A nanobody against a YafQ family toxin

The starting design was a nanobody of 114 residues, seated against helices and neighbouring strands of its target, a YafQ family toxin from a type II toxin-antitoxin system of Levilactobacillus. Nothing was measured in a laboratory; every structure and outcome was computed.

Target sequence: MTKIKIRQTRTFKRELKTLGKQHYPVSLIADCIQAIVTKDNAKKARIHDHALQGQWQGFREFHPARLQKHHGHYDGWIVIYQIDQSILTLTLVTTGSHDVLRIKKKSSF

Starting design: DVQLQESGGGLVQAGGSLRLSCAASGSLSDMLTVGWWRQAPGKEREFVARIILTDYTDLADSVKGRFTISIDSAENTLALQMNRLKPEDTAVYYCFAALDDRYWGQGTQVTVSS

The predicted pose of the binder on its target:
């Protein structure tokens, strides 16, 4: 059985590099994605992995900082992603603050 | 399935350097995480260094400034450059890769004498 592929948009790569320079705990994204792809329901619930609505229909988001005991400064940090089961691909679309949803449009990706 | 094989371990005096290498049967660029963990006698396996999504490095505080991790995409190998080694770095070092499954190498012994 073919394993799921992980992709990143060019926008996501740029944004994550910026967040890393700002000392965000970007390594938590890997743990979150692993929880998603292995269907670890406890960790998925902890990071509030959920489907988005409205203009972001078909996309999902999670909060990486919620894997830590103290979410604190980074609790507003989200990752927006999409899974296409027909091609077994998870695409990391964009990341940043909750304002990402208000500023960006799904068609940009 | 991905198979991982470490090399480069050995005996070195404190202050010395070693370079570990890990050859992979599958593309490391397709992995979510690739990295190195280590296990000292009587201790649990602990994180040393990893590369996430091929671009983002993360190092344990105890090795920052001394160890460097890299992927050679052309040779499909993962390397750990270990400088200024200390006796407390003595451990079996394991190459690690993960996507939906987790893959471990068999380990390579690093021994740092004082």
């Amino acid at each position: 059985m073919t394993k799921i592929k992980i992709r990143q948009t060019r926008t996501f790569k740029r944004e994550l590099k910026t967040l890393g320079k700002q000392h965000y705990p970007v390594s938590l994204i890997a743990d979150c994605i692993q929880a998603i792809v292995t269907k670890d329901n406890a960790k998925k619930a902890r990071i509030h992995d959920h489907a988005l609505q409205g203009q972001w229909q078909g996309f999902r988001e999670f909060h990486p900082a919620r894997l830590q005991k103290h979410h604190g400064h980074y609790d507003g940090w989200i990752v927006i992603y999409q899974i296409d089961q027909s091609i077994l691909t998870l695409t990391l679309v964009t990341t940043g603050s909750h304002d990402v949803l208000r500023i960006k449009k799904k068609s940009s990706f | 399935d991905v198979q991982l094989q470490e090399s480069g371990g050995g005996l070195v005096q404190a202050g010395g350097s070693l370079r570990l290498s890990c050859a992979a049967s599958g593309s490391l660029s397709d992995m979510l995480t690739v990295g190195w963990w280590r296990q000292a006698p009587g201790k649990e396996r602990e994180f040393v260094a990893r590369i996430i999504l091929t671009d983002y490095t993360d190092l344990a505080d105890s090795v920052k400034g001394r160890f460097t991790i890299s992927i050679d995409s052309a040779e499909n190998t993962l390397a750990l450059q270990m400088n200024r080694l200390k006796p407390e770095d003595t451990a079996v070092y394991y190459c690690f890769a993960a996507l939906d499954d987790r893959y471990w190498g068999q380990g390579t012994q690093v021994t740092v004498s004082s």

Residues are numbered sequentially along each chain, without an antibody scheme. In the binder's CDR1 loop, L32 lay against target A30, I33 and Q34. In CDR2, R50 formed a salt bridge with target D31, I52 rested on target S27 and A30, and D58 hydrogen-bonded to that serine. Binder L53 met target Q8 and L92, and binder Y56 leaned on target L16. In CDR3, L99 covered target I6, while D100, D101 and Y103 made polar contacts with target K3.

The first mutation, D to E at position 30, was predicted to leave the binder on par with the starting design. Neither acid held a steady contact with the target, so lengthening this CDR1 side chain by a methylene presumably mattered little. The starting design remained the baseline, the best design so far and the parent of the next mutant.

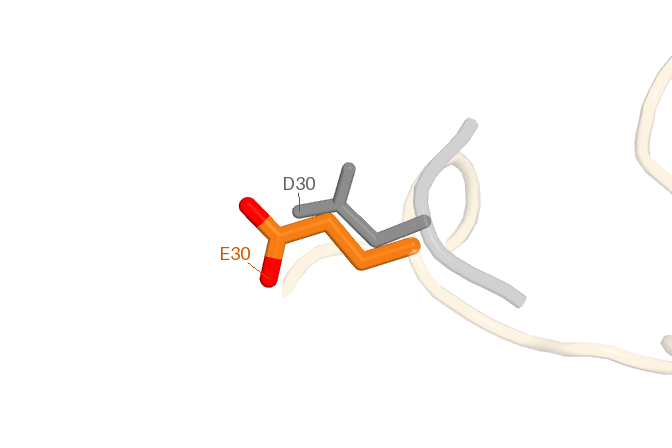
D to E at position 30, with the old side chain gray and the new one orange; target residues, blue in close-ups, are too distant to be drawn here. Here and below, any dashes link polar atoms that lie close in one sampled model; the text goes by what most predictions agree on, which may be fewer bonds.

Taken alone, L to Y at position 99 gave a mutant expected to bind more tightly than the baseline. The leucine had rested on target I6. The tyrosine instead lay against target K3 and V37 and hydrogen-bonded to the backbone of target I4, while its own backbone bonded to target Q34. A broad ring with a polar tip apparently outweighed losses elsewhere, namely the packing of binder L32 and I52 against target A30 and the bond from binder Y103 to target K3. This mutant became the baseline.

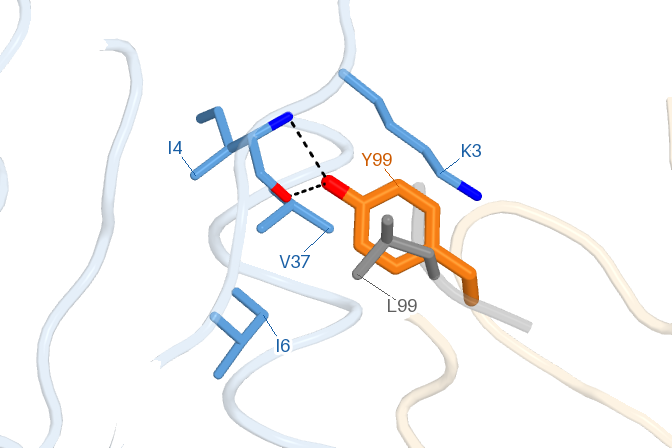
L to Y at position 99, with target K3, I4, I6 and V37.

Together, D to E at position 30, I to V at position 52 and Y back to L at position 99 were predicted to strengthen binding. The restored leucine returned to target I6 and kept the backbone bond to target Q34. Binder V52 reached target A30 as well as S27, while binder E30 held no steady contact. Binder L32, R50 and L53 gained contacts with target A30, D31 and I29, respectively, although L53 lost its backbone bond to target Q8. Only the valine distinguished this mutant from the first, which suggested that a smaller side chain let the loop settle better against the helix. The mutant was carried forward as the baseline.

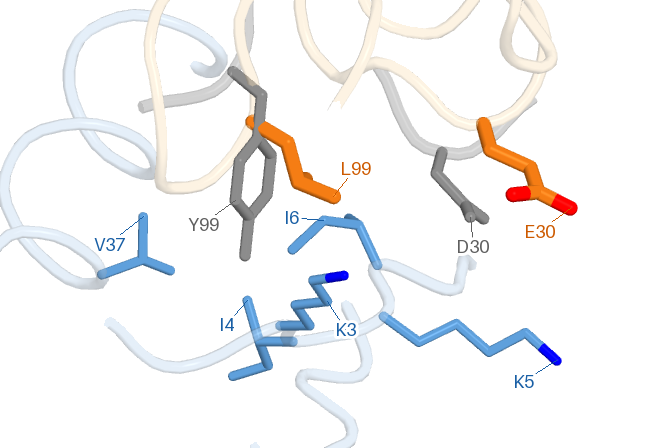
Y to L at position 99 and D to E at position 30, with target K3, I4, K5, I6 and V37.

With L to R at position 99, predicted binding went down. The arginine only grazed target I4, I6, Q34 and V37, giving up the leucine's packing against I6 and its backbone bond to Q34. A flexible, charged side chain probably suited this largely nonpolar patch poorly, and the leucine stayed.

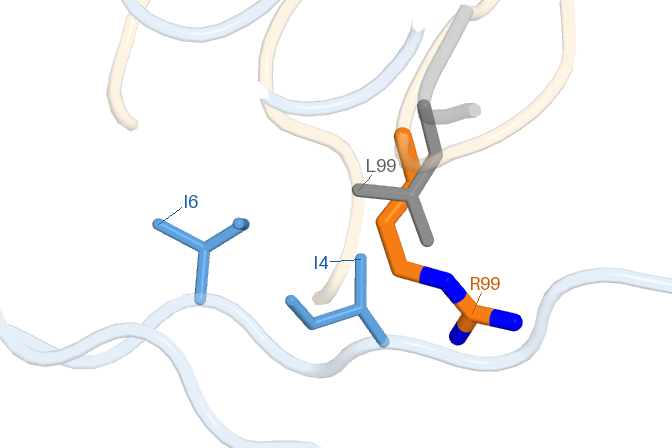
L to R at position 99, beside target I4 and I6.

Relative to the baseline, the combination of L to F at position 53, Y to L at position 56 and L to A at position 99 sharply lowered the modelled affinity. The phenylalanine kept target I29 and added A30 and L92, and the new leucine still met target L16 and V26. The alanine retained the backbone bond to target Q34 but no longer reached I6. That loss may have mattered, but the individual effects could not be separated.

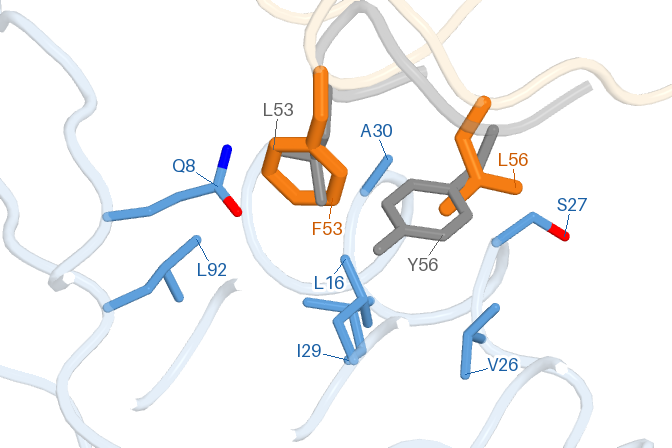
L to F at position 53 and Y to L at position 56, with target residues including L16, V26, I29, A30 and L92.

A mutant carrying T to V at position 33, L to I at position 53 and L to I at position 99 was computed to be far worse than the baseline. The leucines had lain against target I29 and I6, and the threonine had brushed target A30. The mutant could not be placed reliably on the target, so no new contacts explained the cost of these conservative changes.

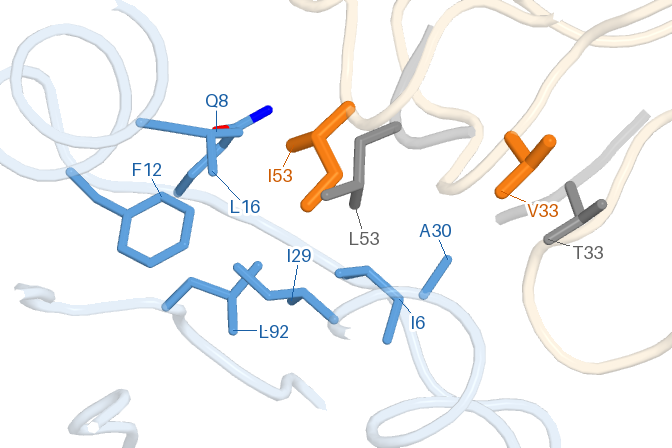
L to I at position 53 and T to V at position 33, with target residues including I6, I29, A30 and L92.

A to H at position 98 was expected to make the binder much inferior to the baseline. The alanine had only just reached target Q34, and with histidine no dependable bound arrangement emerged. There may have been too little room for a ring at the base of CDR3, though no contacts were available to confirm this.

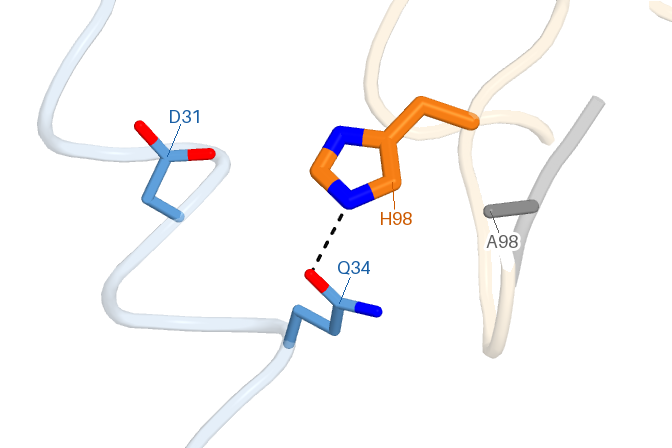
A to H at position 98, near target D31 and Q34.

The mutant with T to L at position 57, L to M at position 99 and R to T at position 102 was predicted to bind far less tightly than the baseline. Position 57 still skimmed target S27, the methionine preserved the leucine's contacts, and the new threonine gained a hydrogen bond to target Q34. Binder L53 did come away from target I29, but the contacts hardly accounted for so large a decline.

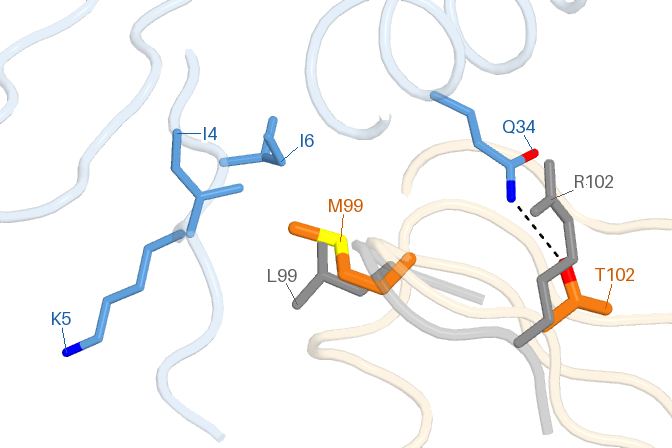
L to M at position 99 and R to T at position 102, with target I4, K5, I6 and Q34.

T to S at position 33 was predicted to leave binding essentially unchanged. The threonine's faint contact with target A30 disappeared, binder L32 exchanged target A30 for I6, and binder R50 gained a bond to the backbone of target S27. The threonine's methyl group seemed dispensable, but the baseline was kept.

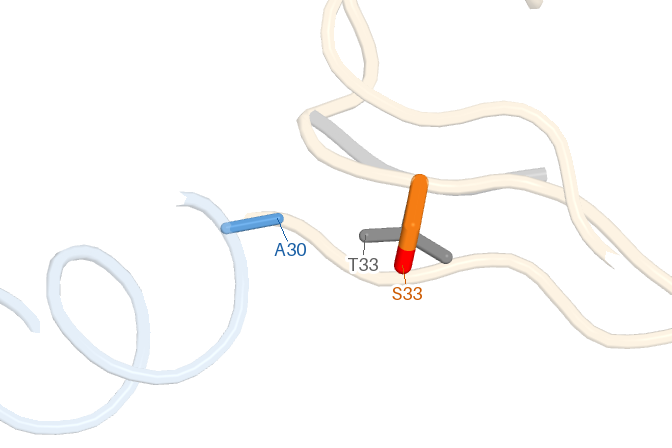
T to S at position 33, beside target A30.

With Y to N at position 56, computed binding fell. The tyrosine had lain across target L16 and V26, whereas the asparagine merely brushed target L16 and K17. A small polar amide was probably a poor cover for this hydrophobic surface. New salt bridges, from binder D55 to target K17 and from binder D100 to target K3, did not make up the difference.

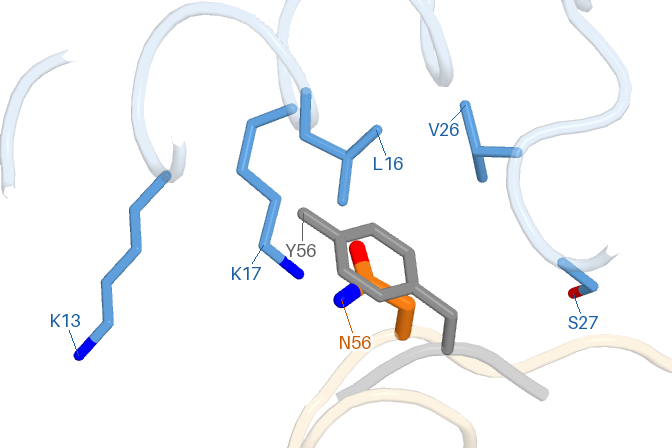
Y to N at position 56, with target K13, L16, K17, V26 and S27.

Against the same baseline, T to I at position 33, Y to N at position 56 and R to K at position 102 together greatly reduced the predicted affinity. The isoleucine settled on target A30, the asparagine met target L16 but not V26, and the lysine stayed at the fringe of target Q34. Binder R50 traded its salt bridge with target D31 for a hydrogen bond to target S27, and binder L53 left target I29 for a backbone bond to target Q8. No single mutation could be assigned the loss.

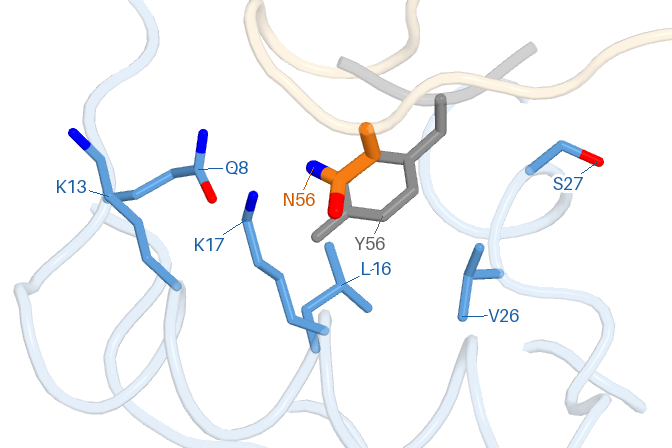
Y to N at position 56 in the triple mutant, with target residues including Q8, L16, K17 and V26.

R to S at position 50, L to H at position 53 and L to E at position 99 made a mutant that was modelled as far worse than the baseline. It had no reliable position on the target. The replaced side chains had supplied the salt bridge to target D31 and the packing against target I29 and I6, so removing them together plausibly took away too much support.

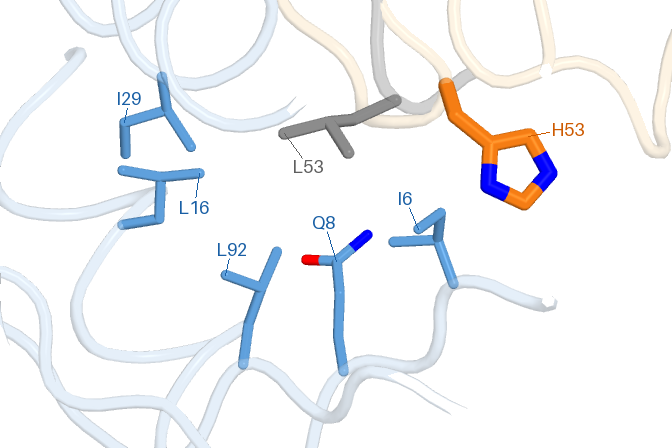
L to H at position 53, with the mutant laid onto the earlier design's pose beside target I6, Q8, L16, I29 and L92.

L to H at position 32 left the binder markedly inferior to the baseline in predicted binding. The histidine kept the leucine's contacts with target I33 and Q34 and added a hydrogen bond to Q34, but lost target A30. The new bond apparently could not pay for setting a polar ring against a mostly nonpolar helix face.

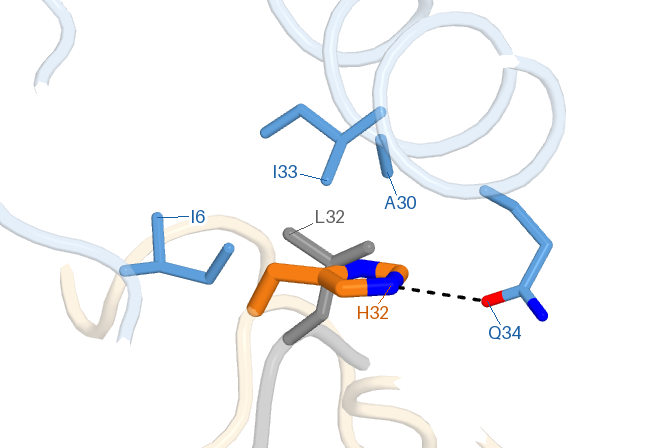
L to H at position 32, with target I6, A30, I33 and Q34.

On its own, R to N at position 102 gave a mutant expected to hold the target more tightly than the baseline. The arginine had scarcely met target Q34, whereas the asparagine hydrogen-bonded to it. Amides can both donate and accept such bonds, and the shorter side chain was perhaps easier to hold in place. Binder L99 lost its backbone bond to that glutamine, but binder L32 gained target I6 and binder D100 formed a salt bridge with target K3. This mutant became the baseline.

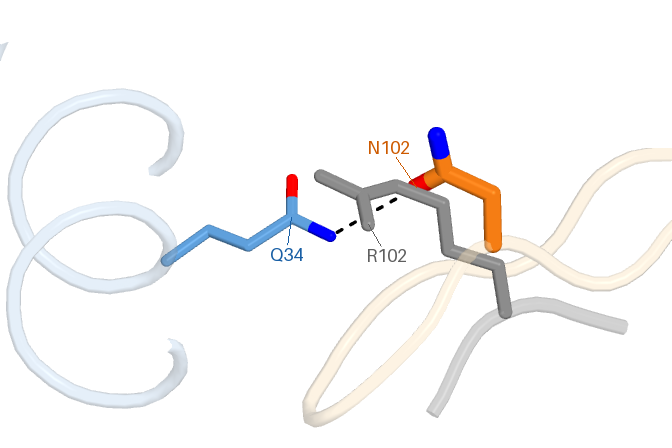
R to N at position 102, beside target Q34.

N to G at position 102 was predicted to weaken binding greatly. With no side chain, the position lost its bond to target Q34, although the backbone of binder D100 picked one up. Binder L32 also left target I6, and binder D58 lost its hydrogen bond to target S27. Both the missing amide and a more flexible loop may have contributed.

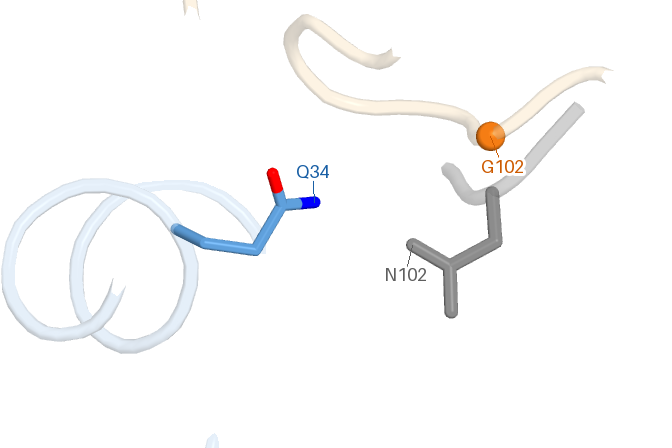
N to G at position 102, beside target Q34.

With Y to W at position 103, predicted binding stayed about where it was. In this baseline the tyrosine hydrogen-bonded to target K3, which the tryptophan only grazed. Binder L99 recovered its backbone bond to target Q34, possibly offsetting a small loss. The tyrosine was retained.

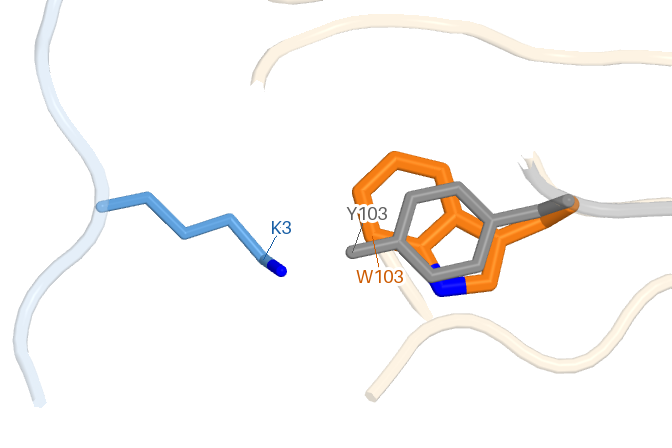
Y to W at position 103, near target K3.

Y to F at position 103 kept the modelled affinity near that of the baseline. Removing the hydroxyl removed the bond to target K3, and binder L99 and D100 also lost their contacts with that lysine. These interactions thus seemed to contribute little, as is common for solvent-exposed polar contacts. The baseline did not change.

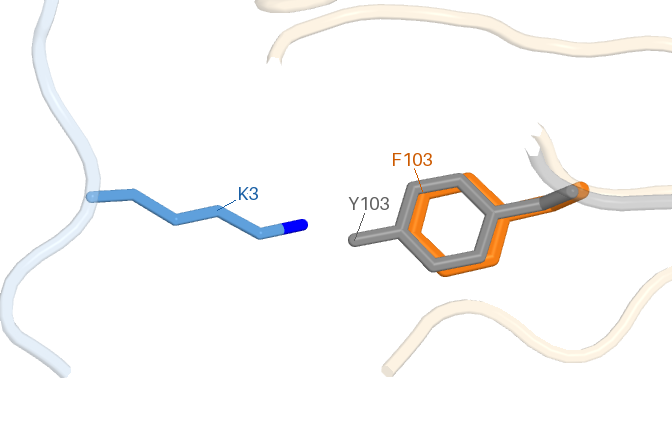
Y to F at position 103, near target K3.

Y to H at position 56 was computed to be roughly equivalent to the baseline. The histidine still lay on target L16 but lacked the tyrosine's contact with target V26 and its bond to the backbone of target K17. Binder L53 gained target Q8 and L92, while binder R50 lost its salt bridge with target D31. Since asparagine had fared worse here, a flat ring may have been the useful feature. The mutation was not kept.

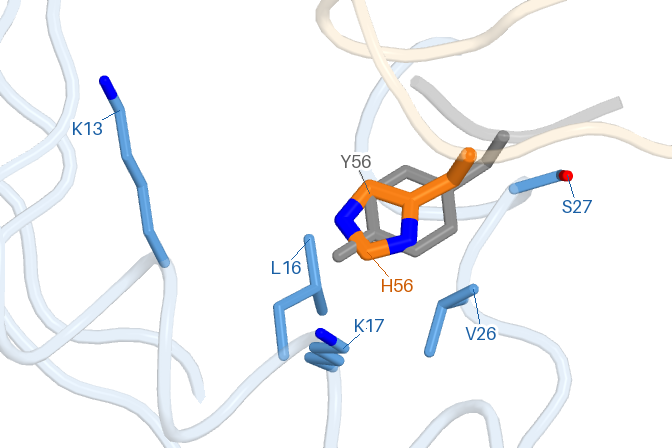
Y to H at position 56, with target K13, L16, K17, V26 and S27.

The best design overall carried D to E at position 30, I to V at position 52 and R to N at position 102. It was predicted to bind far better than the starting design, with a confidently modelled interface.

Final design: DVQLQESGGGLVQAGGSLRLSCAASGSLSEMLTVGWWRQAPGKEREFVARIVLTDYTDLADSVKGRFTISIDSAENTLALQMNRLKPEDTAVYYCFAALDDNYWGQGTQVTVSS

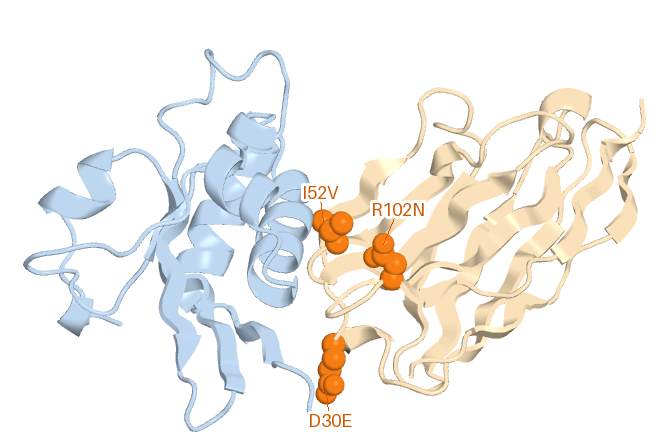
The whole final complex, with the target pale blue, the binder pale orange and the side chains that differ from the start as orange spheres.

The predictions favored a binder that covered the target's nonpolar surface with well-fitted side chains. This meant leucine at position 32 against target I6, A30, I33 and Q34, a compact valine at 52 over target S27 and A30, and a ring at 56 on target L16. Position 99 accepted leucine or tyrosine, with tyrosine ahead in the only direct comparison. Among polar contacts, the clearest preference was for asparagine at 102, bonded to target Q34. Binder L53 on target I29 and binder R50 opposite target D31 completed the core, though neither was changed alone, while positions 30, 33 and 103 tolerated conservative single mutations. The changes to avoid, by the same predictions, were histidine at 32 or 98, asparagine at 56, arginine at 99 and glycine at 102.